# Mutating an antibody Fv against a bacteriocin immunity protein

The surface this antibody Fv covers is a mostly helical face of a bacteriocin immunity protein from Betaproteobacteria. It offers a pair of aspartates, some exposed aromatic rings, and a C-terminal helix lined with amide and basic side chains.

Target: MKSLTTEQKQELVDIINDEYGNALDFDDFTNALLGLLEDVPGFETAQEGTINKLTQQLWRKYHD

Starting design: VH: EVQLVQSGAEVKKPGESLKISCKGSGYSFKNYYIGWVRQMPGKGLEWMGMIYPGISTYYYSEKFKVQVTISADKSISTAYLQWSSLKASDTAMYYCARADPLYEWGMFYWGQGTLVTVSS VL: DIVMTQTPLSLSVTPGQPASISCRSSQSLLDDDGYNYLHWYLQKPGQSPQLLIYEASNRFSGVPDRFSGSGSGTDFTLKISRVEAEDVGVYYCMQTFETSVTFGQGTKVEIK

Computed backbone of the complex, before any changes:
């Protein structure tokens, strides 16, 4: 599975910001992200470790 | 303060089951990872796995994934490490640590450790 | 798994003198956003590990400024500018770049 670029990661964060605002806690952020990723080809078969890593990276961008 | 309080020392025989606990307080339990680390007598630190209690996702070290079960109960802010059949080689100190997803899973807070002694 | 190699494995230091510990990873720990997934811990005799440095170079709250971390990618260094008696213990580097976390072997620091 291919890594997302910095720009693609920021796009996902922007979508979450636009839909839910900038004040989600980590639990709510994680649920929002997983809902978004269900529609992305290749993520439904991604390894659990890959999803955990992506979630952490996006959380940092969201929190910043 | 953030605190991680682990269950007390255990003396067991080979073949017995065991479940040790790590209770978190002073923070929102569902928003952080809990990792487990083994330290055999006189040896270094070994990461065993971690759990994110928020959506109950787990990751195990390949070495430990068939040897232990990691779980959590959000309602009492407690993570668990569990063996179905202990071996003498499981004698070690076991630490829990809270990993912060904001800081690249840095383990900022550690429990006091649970000494498990397995001898025949 | 990412292999973490510390050198030296043992270090005997005269009080007040500097100490330096190296940690090398088998692959880069630097992500696209410039963060190094490398952390340093001290385990004092009879105690739980305690965080010293996170993200290669950031001192954790309450850690004395004689401790500093540097490096990026695959090569990292922890320095103690003037070793004190309370600094005795085993120092570990730890990578979290992959979800399969790994520690270095540890560096035992003693006062001679």
């Amino acid at each position: 599975m291919k890594s997302l670029t910095t720009e693609q990661k920021q796009e996902l964060v922007d979508i979450i910001n636009d839909e839910y605002g900038n004040a989600l806690d980590f639990d709510d952020f994680t649920n929002a992200l997983l809902g978004l990723l269900e529609d992305v080809p290749g993520f439904e078969t991604a390894q659990e470790g890959t999803i955990n890593k992506l979630t952490q990276q996006l959380w940092r961008k969201y929190h910043d | 303060e953030v605190q991680l309080v682990q269950s007390g020392a255990e003396v067991k025989k080979p073949g017995e089951s065991l479940k040790i606990s790590c209770k978190g307080s002073g923070y929102s339990f569902k928003n952080y990872y809990i990792g487990w680390v083994r330290q055999m007598p006189g040896k270094g630190l070994e990461w065993m796995g971690m759990i994110y209690p928020g959506i109950s996702t787990y990751y195990y070290s390949e070495k430990f994934k068939v040897q232990v079960t990691i779980s959590a109960d959000k309602s009492i802010s407690t993570a668990y490490l569990q063996w179905s059949s202990l071996k003498a080689s499981d004698t070690a100190m076991y630490y829990c640590a809270r990993a912060d997803p904001l800081y690249e899973w840095g383990m900022f807070y550690w429990g006091q450790g649970t000494l498990v002694t397995v001898s025949s | 798994d990412i292999v973490m190699t510390q050198t030296p494995l043992s270090l005997s230091v005269t009080p007040g003198q500097p100490a330096s510990i190296s940690c090398r990873s088998s692959q880069s720990l630097l992500d696209d956003d410039g963060y190094n997934y490398l952390h340093w811990y001290l385990q004092k005799p009879g105690q739980s590990p305690q965080l010293l440095i996170y993200e290669a170079s950031n001192r954790f709250s309450g850690v004395p400024d004689r401790f500093s971390g540097s490096g990026s990618g695959t090569d990292f260094t922890l320095k103690i500018s003037r070793v004190e008696a309370e600094d005795v213990g085993v120092y570990y580097c730890m990578q979290t770049f992959e979800t399969s976390v790994t520690f270095g072997q540890g560096t035992k620091v003693e006062i001679k």

All structures and outcomes here are computed predictions, and none has been tested by experiment. Residues are numbered sequentially along each chain, without an antibody numbering scheme. Each round mutates the baseline, meaning the best design so far.

## Round 1: heavy tyrosine 33 to phenylalanine

Mutating heavy tyrosine 33 to phenylalanine is predicted to leave the Fv less able to bind, so the tyrosine stays. Its ring, in CDR-H1, rests against target Phe26, and it hydrogen-bonds to target Asn52. The variant cannot be placed reliably, but since only the hydroxyl is removed, that polar group probably matters.

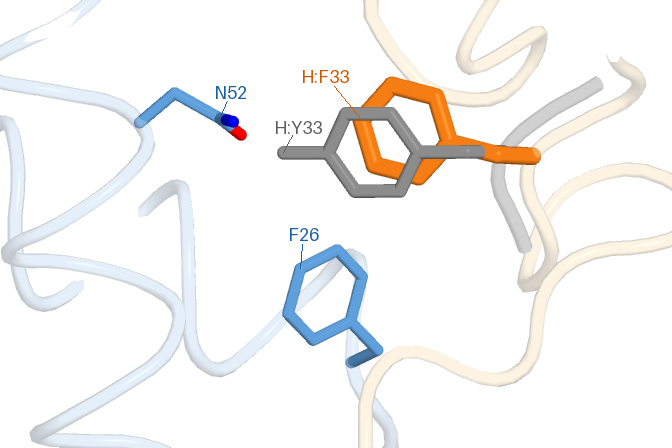
Heavy tyrosine 33 to phenylalanine beside target Phe26 and Asn52, with the old side chain gray, the new one orange and target residues blue. Dashes in these pictures mark polar contacts in a single prediction; a bond that most other predictions lack is treated as absent in the text.

## Round 2: heavy proline 101 to valine

With heavy proline 101 to valine, modelled binding is weaker than in the baseline, and we keep proline. This CDR-H3 residue lies against target Phe26 and Trp59 while its backbone hydrogen-bonds to target Gln56. Valine's contacts are uncertain. It is also hydrophobic, so the missing ingredient may be the ring's shape or its restraint on the loop.

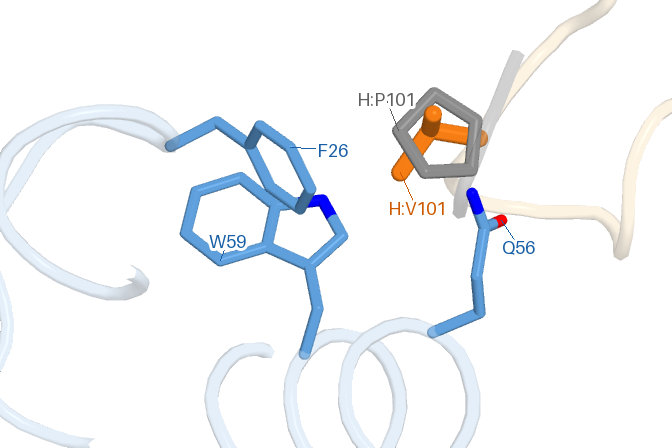
Heavy proline 101 to valine, with target Phe26, Gln56 and Trp59.

## Round 3: heavy asparagine 31 to valine

The complex bearing heavy asparagine 31 to valine is expected to be looser, and the mutation is dropped. In CDR-H1, the asparagine hydrogen-bonds to target Asp25 and to the backbone of target Phe26 and Asp27. No dependable pose emerges for valine, whose side chain could not supply such bonds.

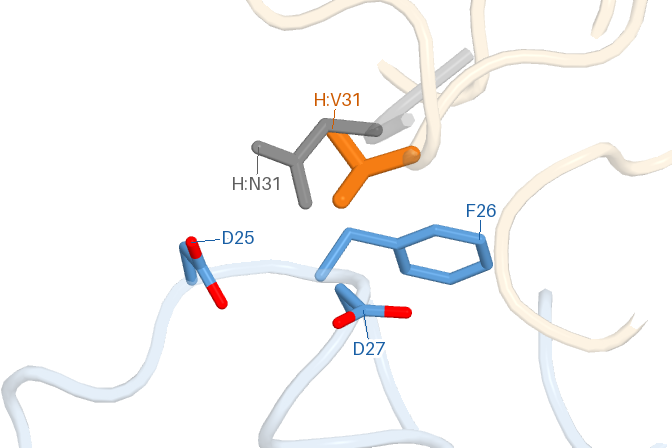
Heavy asparagine 31 to valine, laid onto the earlier design's pose, with target Asp25, Phe26 and Asp27.

## Round 4: heavy tryptophan 105 to serine

The model suggests that heavy tryptophan 105 to serine hinders recognition, so the baseline stands. The CDR-H3 indole covers target Asn52 and Gln56. The variant's placement is unclear, but serine is probably too small to fill that space.

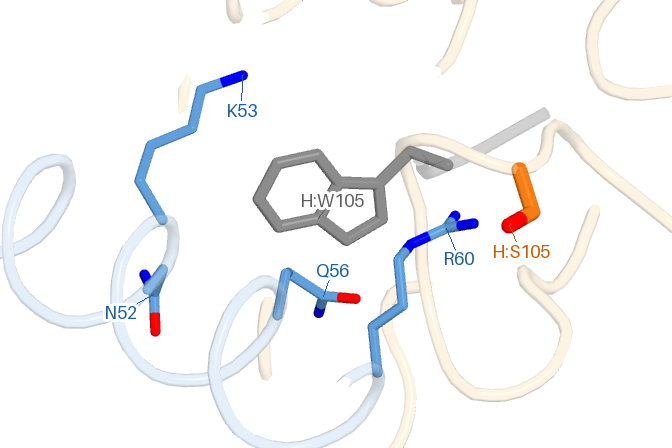
Heavy tryptophan 105 to serine, with target Asn52, Lys53, Gln56 and Arg60.

## Round 5: heavy tyrosine 103 to phenylalanine

Heavy tyrosine 103 to phenylalanine gives a worse predicted binder than the baseline and is set aside. This CDR-H3 tyrosine has no consistent contact with the target, and the variant docks uncertainly, so the contacts do not explain the loss.

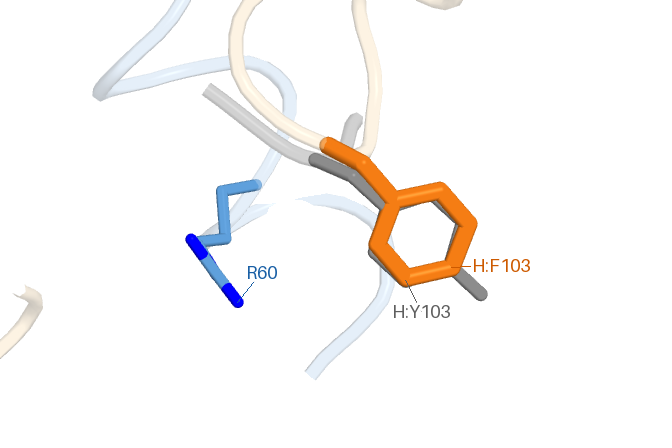
Heavy tyrosine 103 to phenylalanine, with target Arg60.

## Round 6: heavy isoleucine 55 to arginine

For heavy isoleucine 55 to arginine, predicted binding is up, and the variant becomes the baseline. From CDR-H2, isoleucine only grazes target Asp27, Thr30, Asn31 and Leu34. Arginine hydrogen-bonds to target Asn31 and leans on Leu34. Its long aliphatic stem and polar tip seem to suit a mixed patch that isoleucine hardly reaches.

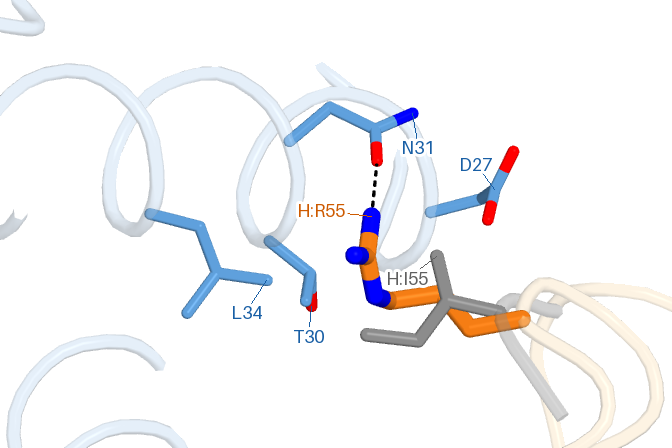
Heavy isoleucine 55 to arginine, with target Asp27, Thr30, Asn31 and Leu34.

## Round 7: heavy glycine 54 to histidine

Heavy glycine 54 to histidine is expected to leave the Fv far less able to bind, so glycine remains. It just brushes target Asp27, and the variant has no trustworthy pose. There may be no room for a ring, or CDR-H2 may need backbone angles that favor glycine.

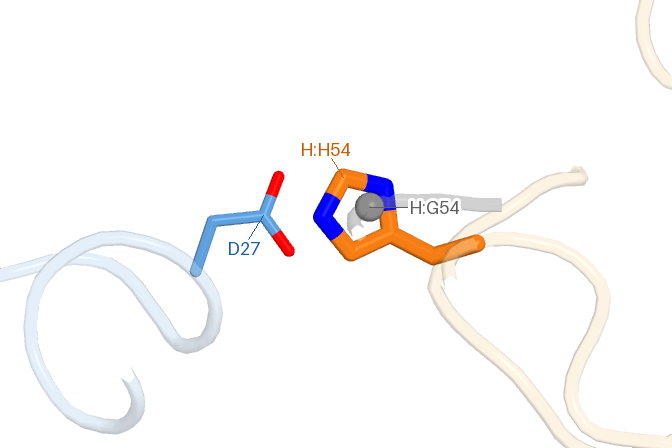
Heavy glycine 54 to histidine, with target Asp27.

## Round 8: heavy threonine 57 to asparagine

With heavy threonine 57 to asparagine, computed binding is about as strong as in the baseline, which is unchanged. Both residues merely skim target Glu48, consistent with a peripheral CDR-H2 position where either small polar group will do.

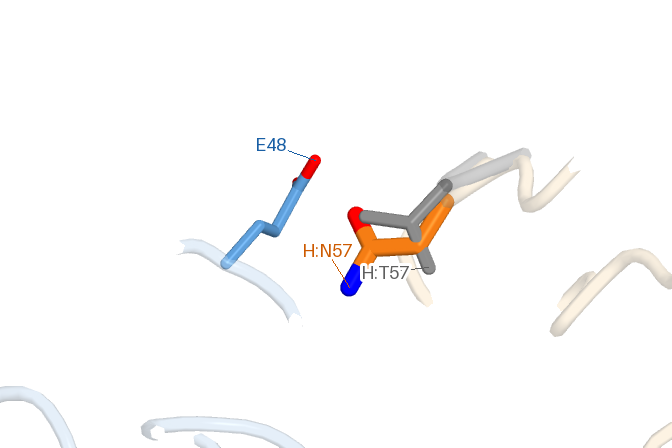
Heavy threonine 57 to asparagine, with target Glu48.

## Round 9: heavy tyrosine 58 to threonine

The complex bearing heavy tyrosine 58 to threonine is predicted to be far tighter, and we carry the mutation forward. Neither residue holds a contact with the target, but neighboring heavy Tyr59 gains a hydrogen bond to target Asn52. The effect looks indirect: a smaller, beta-branched residue may let this CDR-H2 strand sit more favorably.

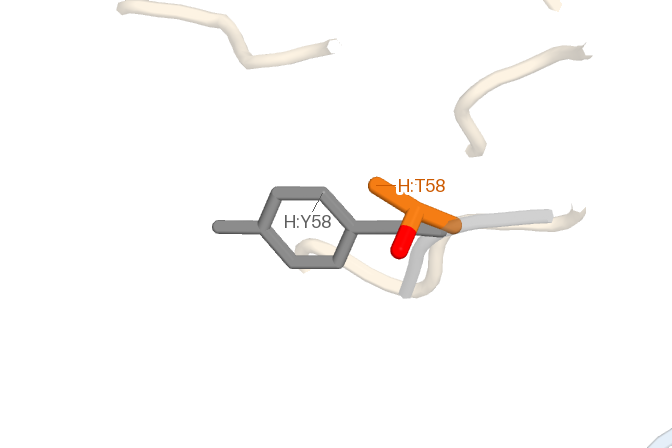
Heavy tyrosine 58 to threonine, with no target residue close enough to draw.

## Round 10: heavy leucine 102 to serine

The model suggests that heavy leucine 102 to serine impairs recognition, so leucine stays. In CDR-H3 it nestles against target Trp59 and His63. Serine trades that packing for a hydrogen bond to Trp59, and heavy Tyr52 picks up contact with target Asp27. Apparently these do not repay the lost nonpolar surface.

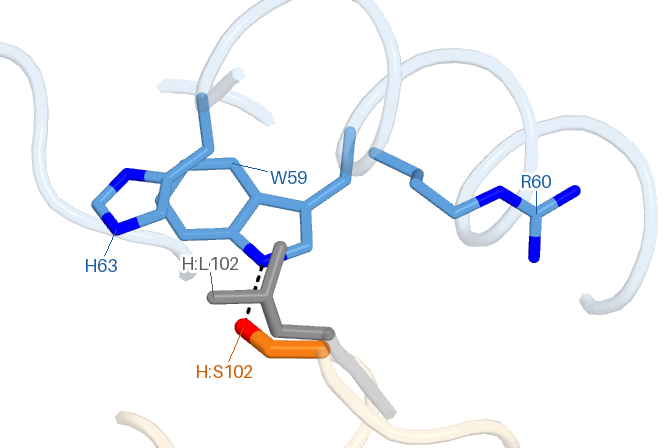
Heavy leucine 102 to serine, with target Trp59, Arg60 and His63.

## Round 11: heavy tyrosine 59 to asparagine

Heavy tyrosine 59 to asparagine makes a worse computed binder and is not kept. The CDR-H2 tyrosine lies across target Glu48 and Asn52 and hydrogen-bonds to the latter. Asparagine preserves that bond without the packing. Heavy Tyr33 also loses its bond to target Asn52, though light Thr99 now touches target Gly49. The ring seems to contribute something a hydrogen bond alone cannot.

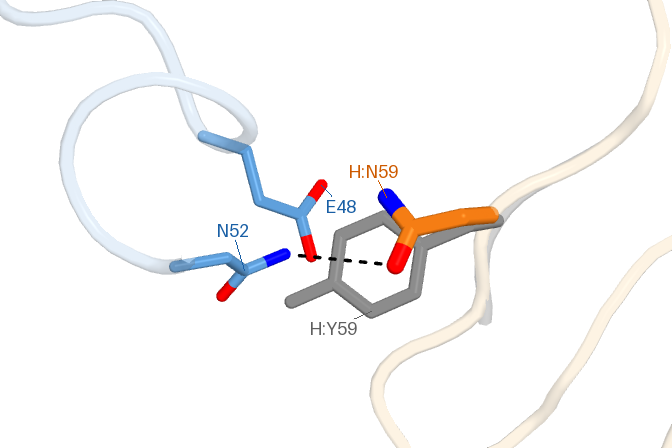
Heavy tyrosine 59 to asparagine, with target Glu48 and Asn52.

## Round 12: light aspartate 33 to tryptophan

For light aspartate 33 to tryptophan, predicted binding is down, and the baseline holds. This CDR-L1 aspartate forms salt bridges with target Arg60 and Lys61. Tryptophan instead spreads over target Thr6, Lys9, Gln57 and Lys61. Target Arg60 gains contacts with heavy Leu102 but loses its links to light Asp31 and Tyr37. Broader packing appears a poor exchange for the charged network.

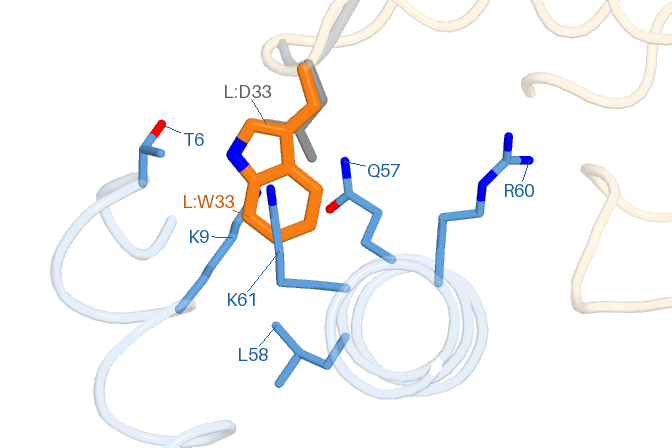
Light aspartate 33 to tryptophan, with target Thr6, Lys9, Gln57, Arg60 and Lys61.

## Round 13: light aspartate 33 to glutamate

Light aspartate 33 to glutamate is predicted to leave the Fv about as able to bind, so aspartate is retained. The longer acid keeps the salt bridge to target Lys61, exchanges Arg60 for Lys9, and hydrogen-bonds to target Thr6. Negative charge here may matter more than the exact partner.

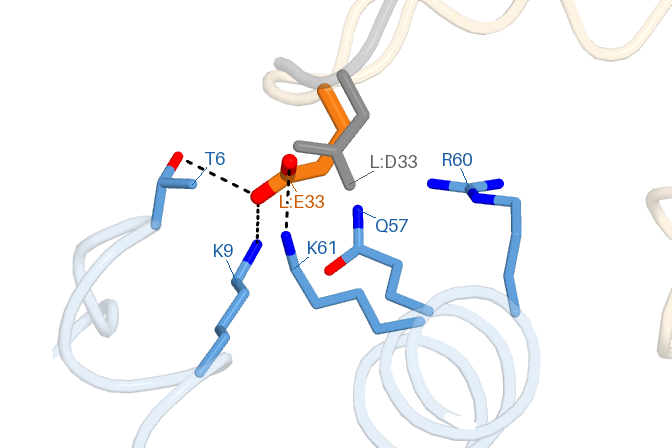
Light aspartate 33 to glutamate, with target Thr6, Lys9, Gln57, Arg60 and Lys61.

## Round 14: heavy leucine 102 to tryptophan

With heavy leucine 102 to tryptophan, modelled binding is far weaker, and the mutation is discarded. The indole still meets target Trp59 and His63, but hydrogen bonds vanish between the heavy Pro101 backbone and target Gln56, and between heavy Tyr59 and target Asn52. New contacts, including a salt bridge from light Glu55 to target Arg60, do not compensate. The bulk probably shifts the interface, which together with the serine result argues for a medium-sized hydrophobe.

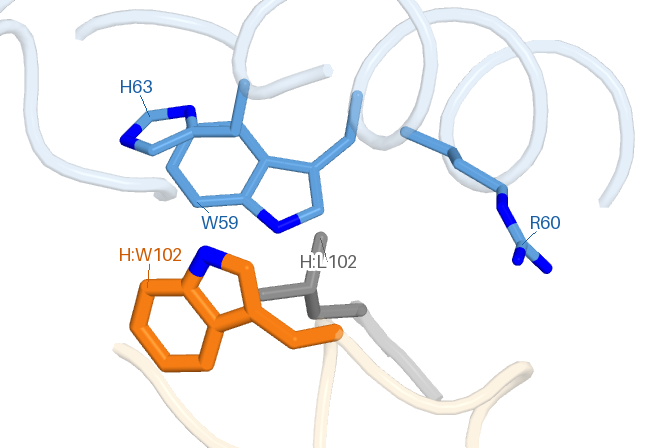
Heavy leucine 102 to tryptophan, with target Trp59, Arg60 and His63.

## Round 15: light aspartate 33 to phenylalanine

The complex bearing light aspartate 33 to phenylalanine is expected to be looser, so the acid stays. The ring contacts target Thr6, Lys9 and Lys61, but both of the aspartate's salt bridges go, and light Asp31 and Tyr37 again release target Arg60. Two aromatics now fare worse where glutamate is tolerated, which supports a preference for negative charge.

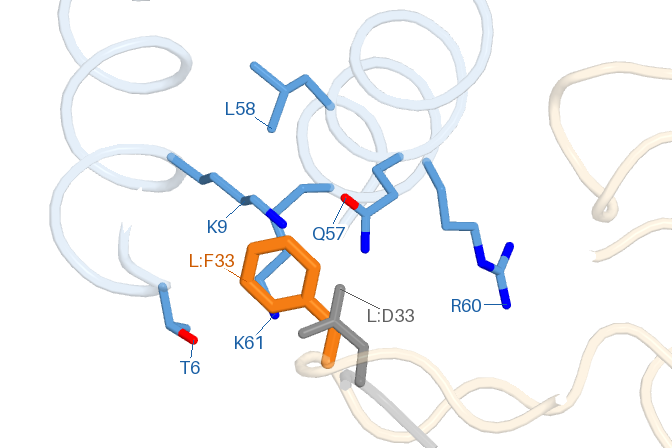
Light aspartate 33 to phenylalanine, with target Thr6, Lys9, Gln57, Arg60 and Lys61.

## Round 16: light valine 101 to glutamine

The model suggests that light valine 101 to glutamine enhances recognition, and it joins the baseline. Neither side chain at this CDR-L3 position steadily engages the target, so the contacts offer no explanation. An effect on loop shape or chain pairing is possible.

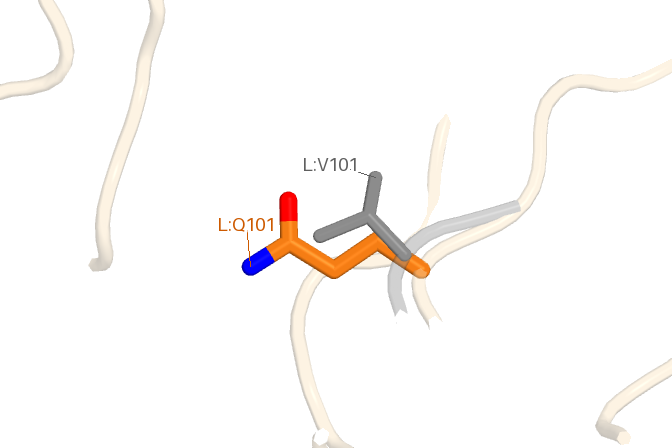
Light valine 101 to glutamine, with no target residue near enough to show.

## Round 17: heavy arginine 55 to serine

Heavy arginine 55 to serine yields a far worse predicted binder, and arginine is kept. In this baseline it rests on target Leu34, whereas serine makes no lasting contact. Target Asn52 also loses its packing with heavy Tyr33 and its hydrogen bond to heavy Tyr59. As with isoleucine, the shortcoming may be reach.

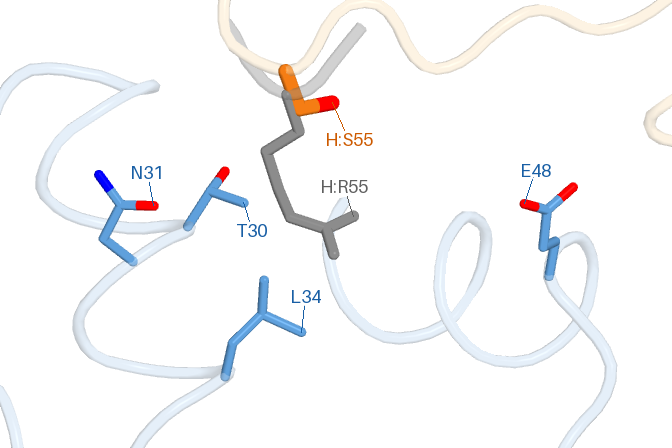
Heavy arginine 55 to serine, with target Thr30, Asn31, Leu34 and Glu48.

## Round 18: heavy glutamate 104 to arginine

For heavy glutamate 104 to arginine, predicted binding is roughly flat, and we keep glutamate. The CDR-H3 acid hydrogen-bonds to target Gln56 and pairs with target Arg60. Arginine lies against Arg60 despite their like charges, and the salt bridges from light Asp31 and Asp33 to that residue disappear. New contacts to it from heavy Leu102 and light Tyr35 may offset the losses, though the contacts do not fully explain such tolerance.

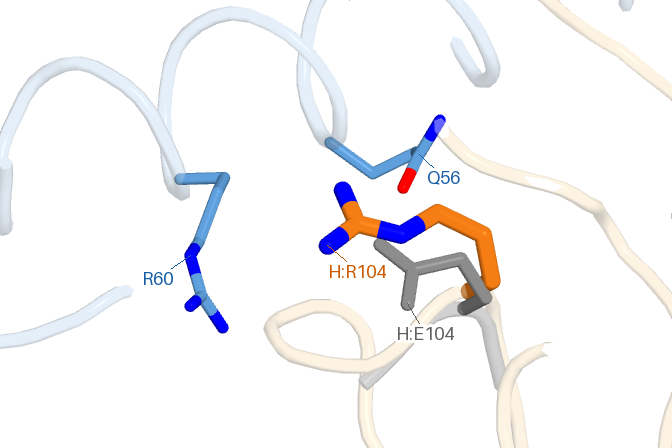
Heavy glutamate 104 to arginine, with target Gln56 and Arg60.

## The resulting design

The best design carries heavy isoleucine 55 to arginine, heavy tyrosine 58 to threonine and light valine 101 to glutamine. It is predicted to bind far better than the start, with a confidently modelled interface.

Final design: VH: EVQLVQSGAEVKKPGESLKISCKGSGYSFKNYYIGWVRQMPGKGLEWMGMIYPGRSTTYYSEKFKVQVTISADKSISTAYLQWSSLKASDTAMYYCARADPLYEWGMFYWGQGTLVTVSS VL: DIVMTQTPLSLSVTPGQPASISCRSSQSLLDDDGYNYLHWYLQKPGQSPQLLIYEASNRFSGVPDRFSGSGSGTDFTLKISRVEAEDVGVYYCMQTFETSQTFGQGTKVEIK

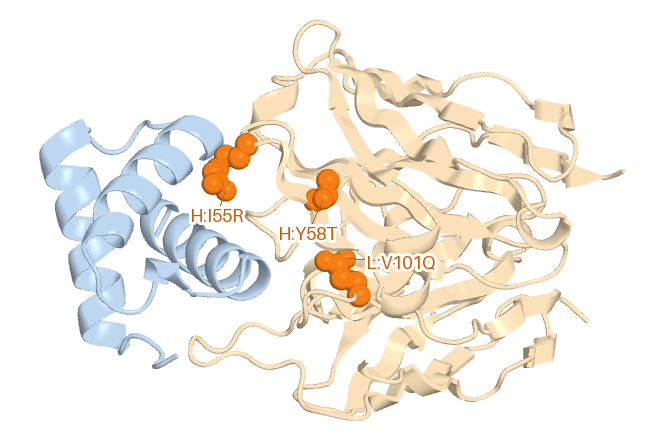
The whole final complex, with the target pale blue, the binder pale orange and side chains that differ from the start as orange spheres.

## What this target wants

Around target Phe26, Trp59 and His63, the predictions favor closely fitted nonpolar residues: proline at heavy 101 and leucine at heavy 102. Around target Asn52 and Gln56 they favor aromatics, with tyrosines at heavy 33 and 59 and tryptophan at heavy 105. Target Asp25 and the adjoining backbone suit the amide of heavy Asn31, target Leu34 suits the long arginine at heavy 55, and the basic patch at target Arg60 and Lys61 suits an acid at light 33.

Away from direct contact, the predictions prefer threonine at heavy 58, tyrosine at heavy 103 and glutamine at light 101, while heavy 57 and 104 each tolerate the one replacement tried. They argue against bulk at heavy 54, a much larger or a small polar residue at heavy 102, aromatics at light 33, and stripping the hydrogen-bonding groups from heavy 31 and 33.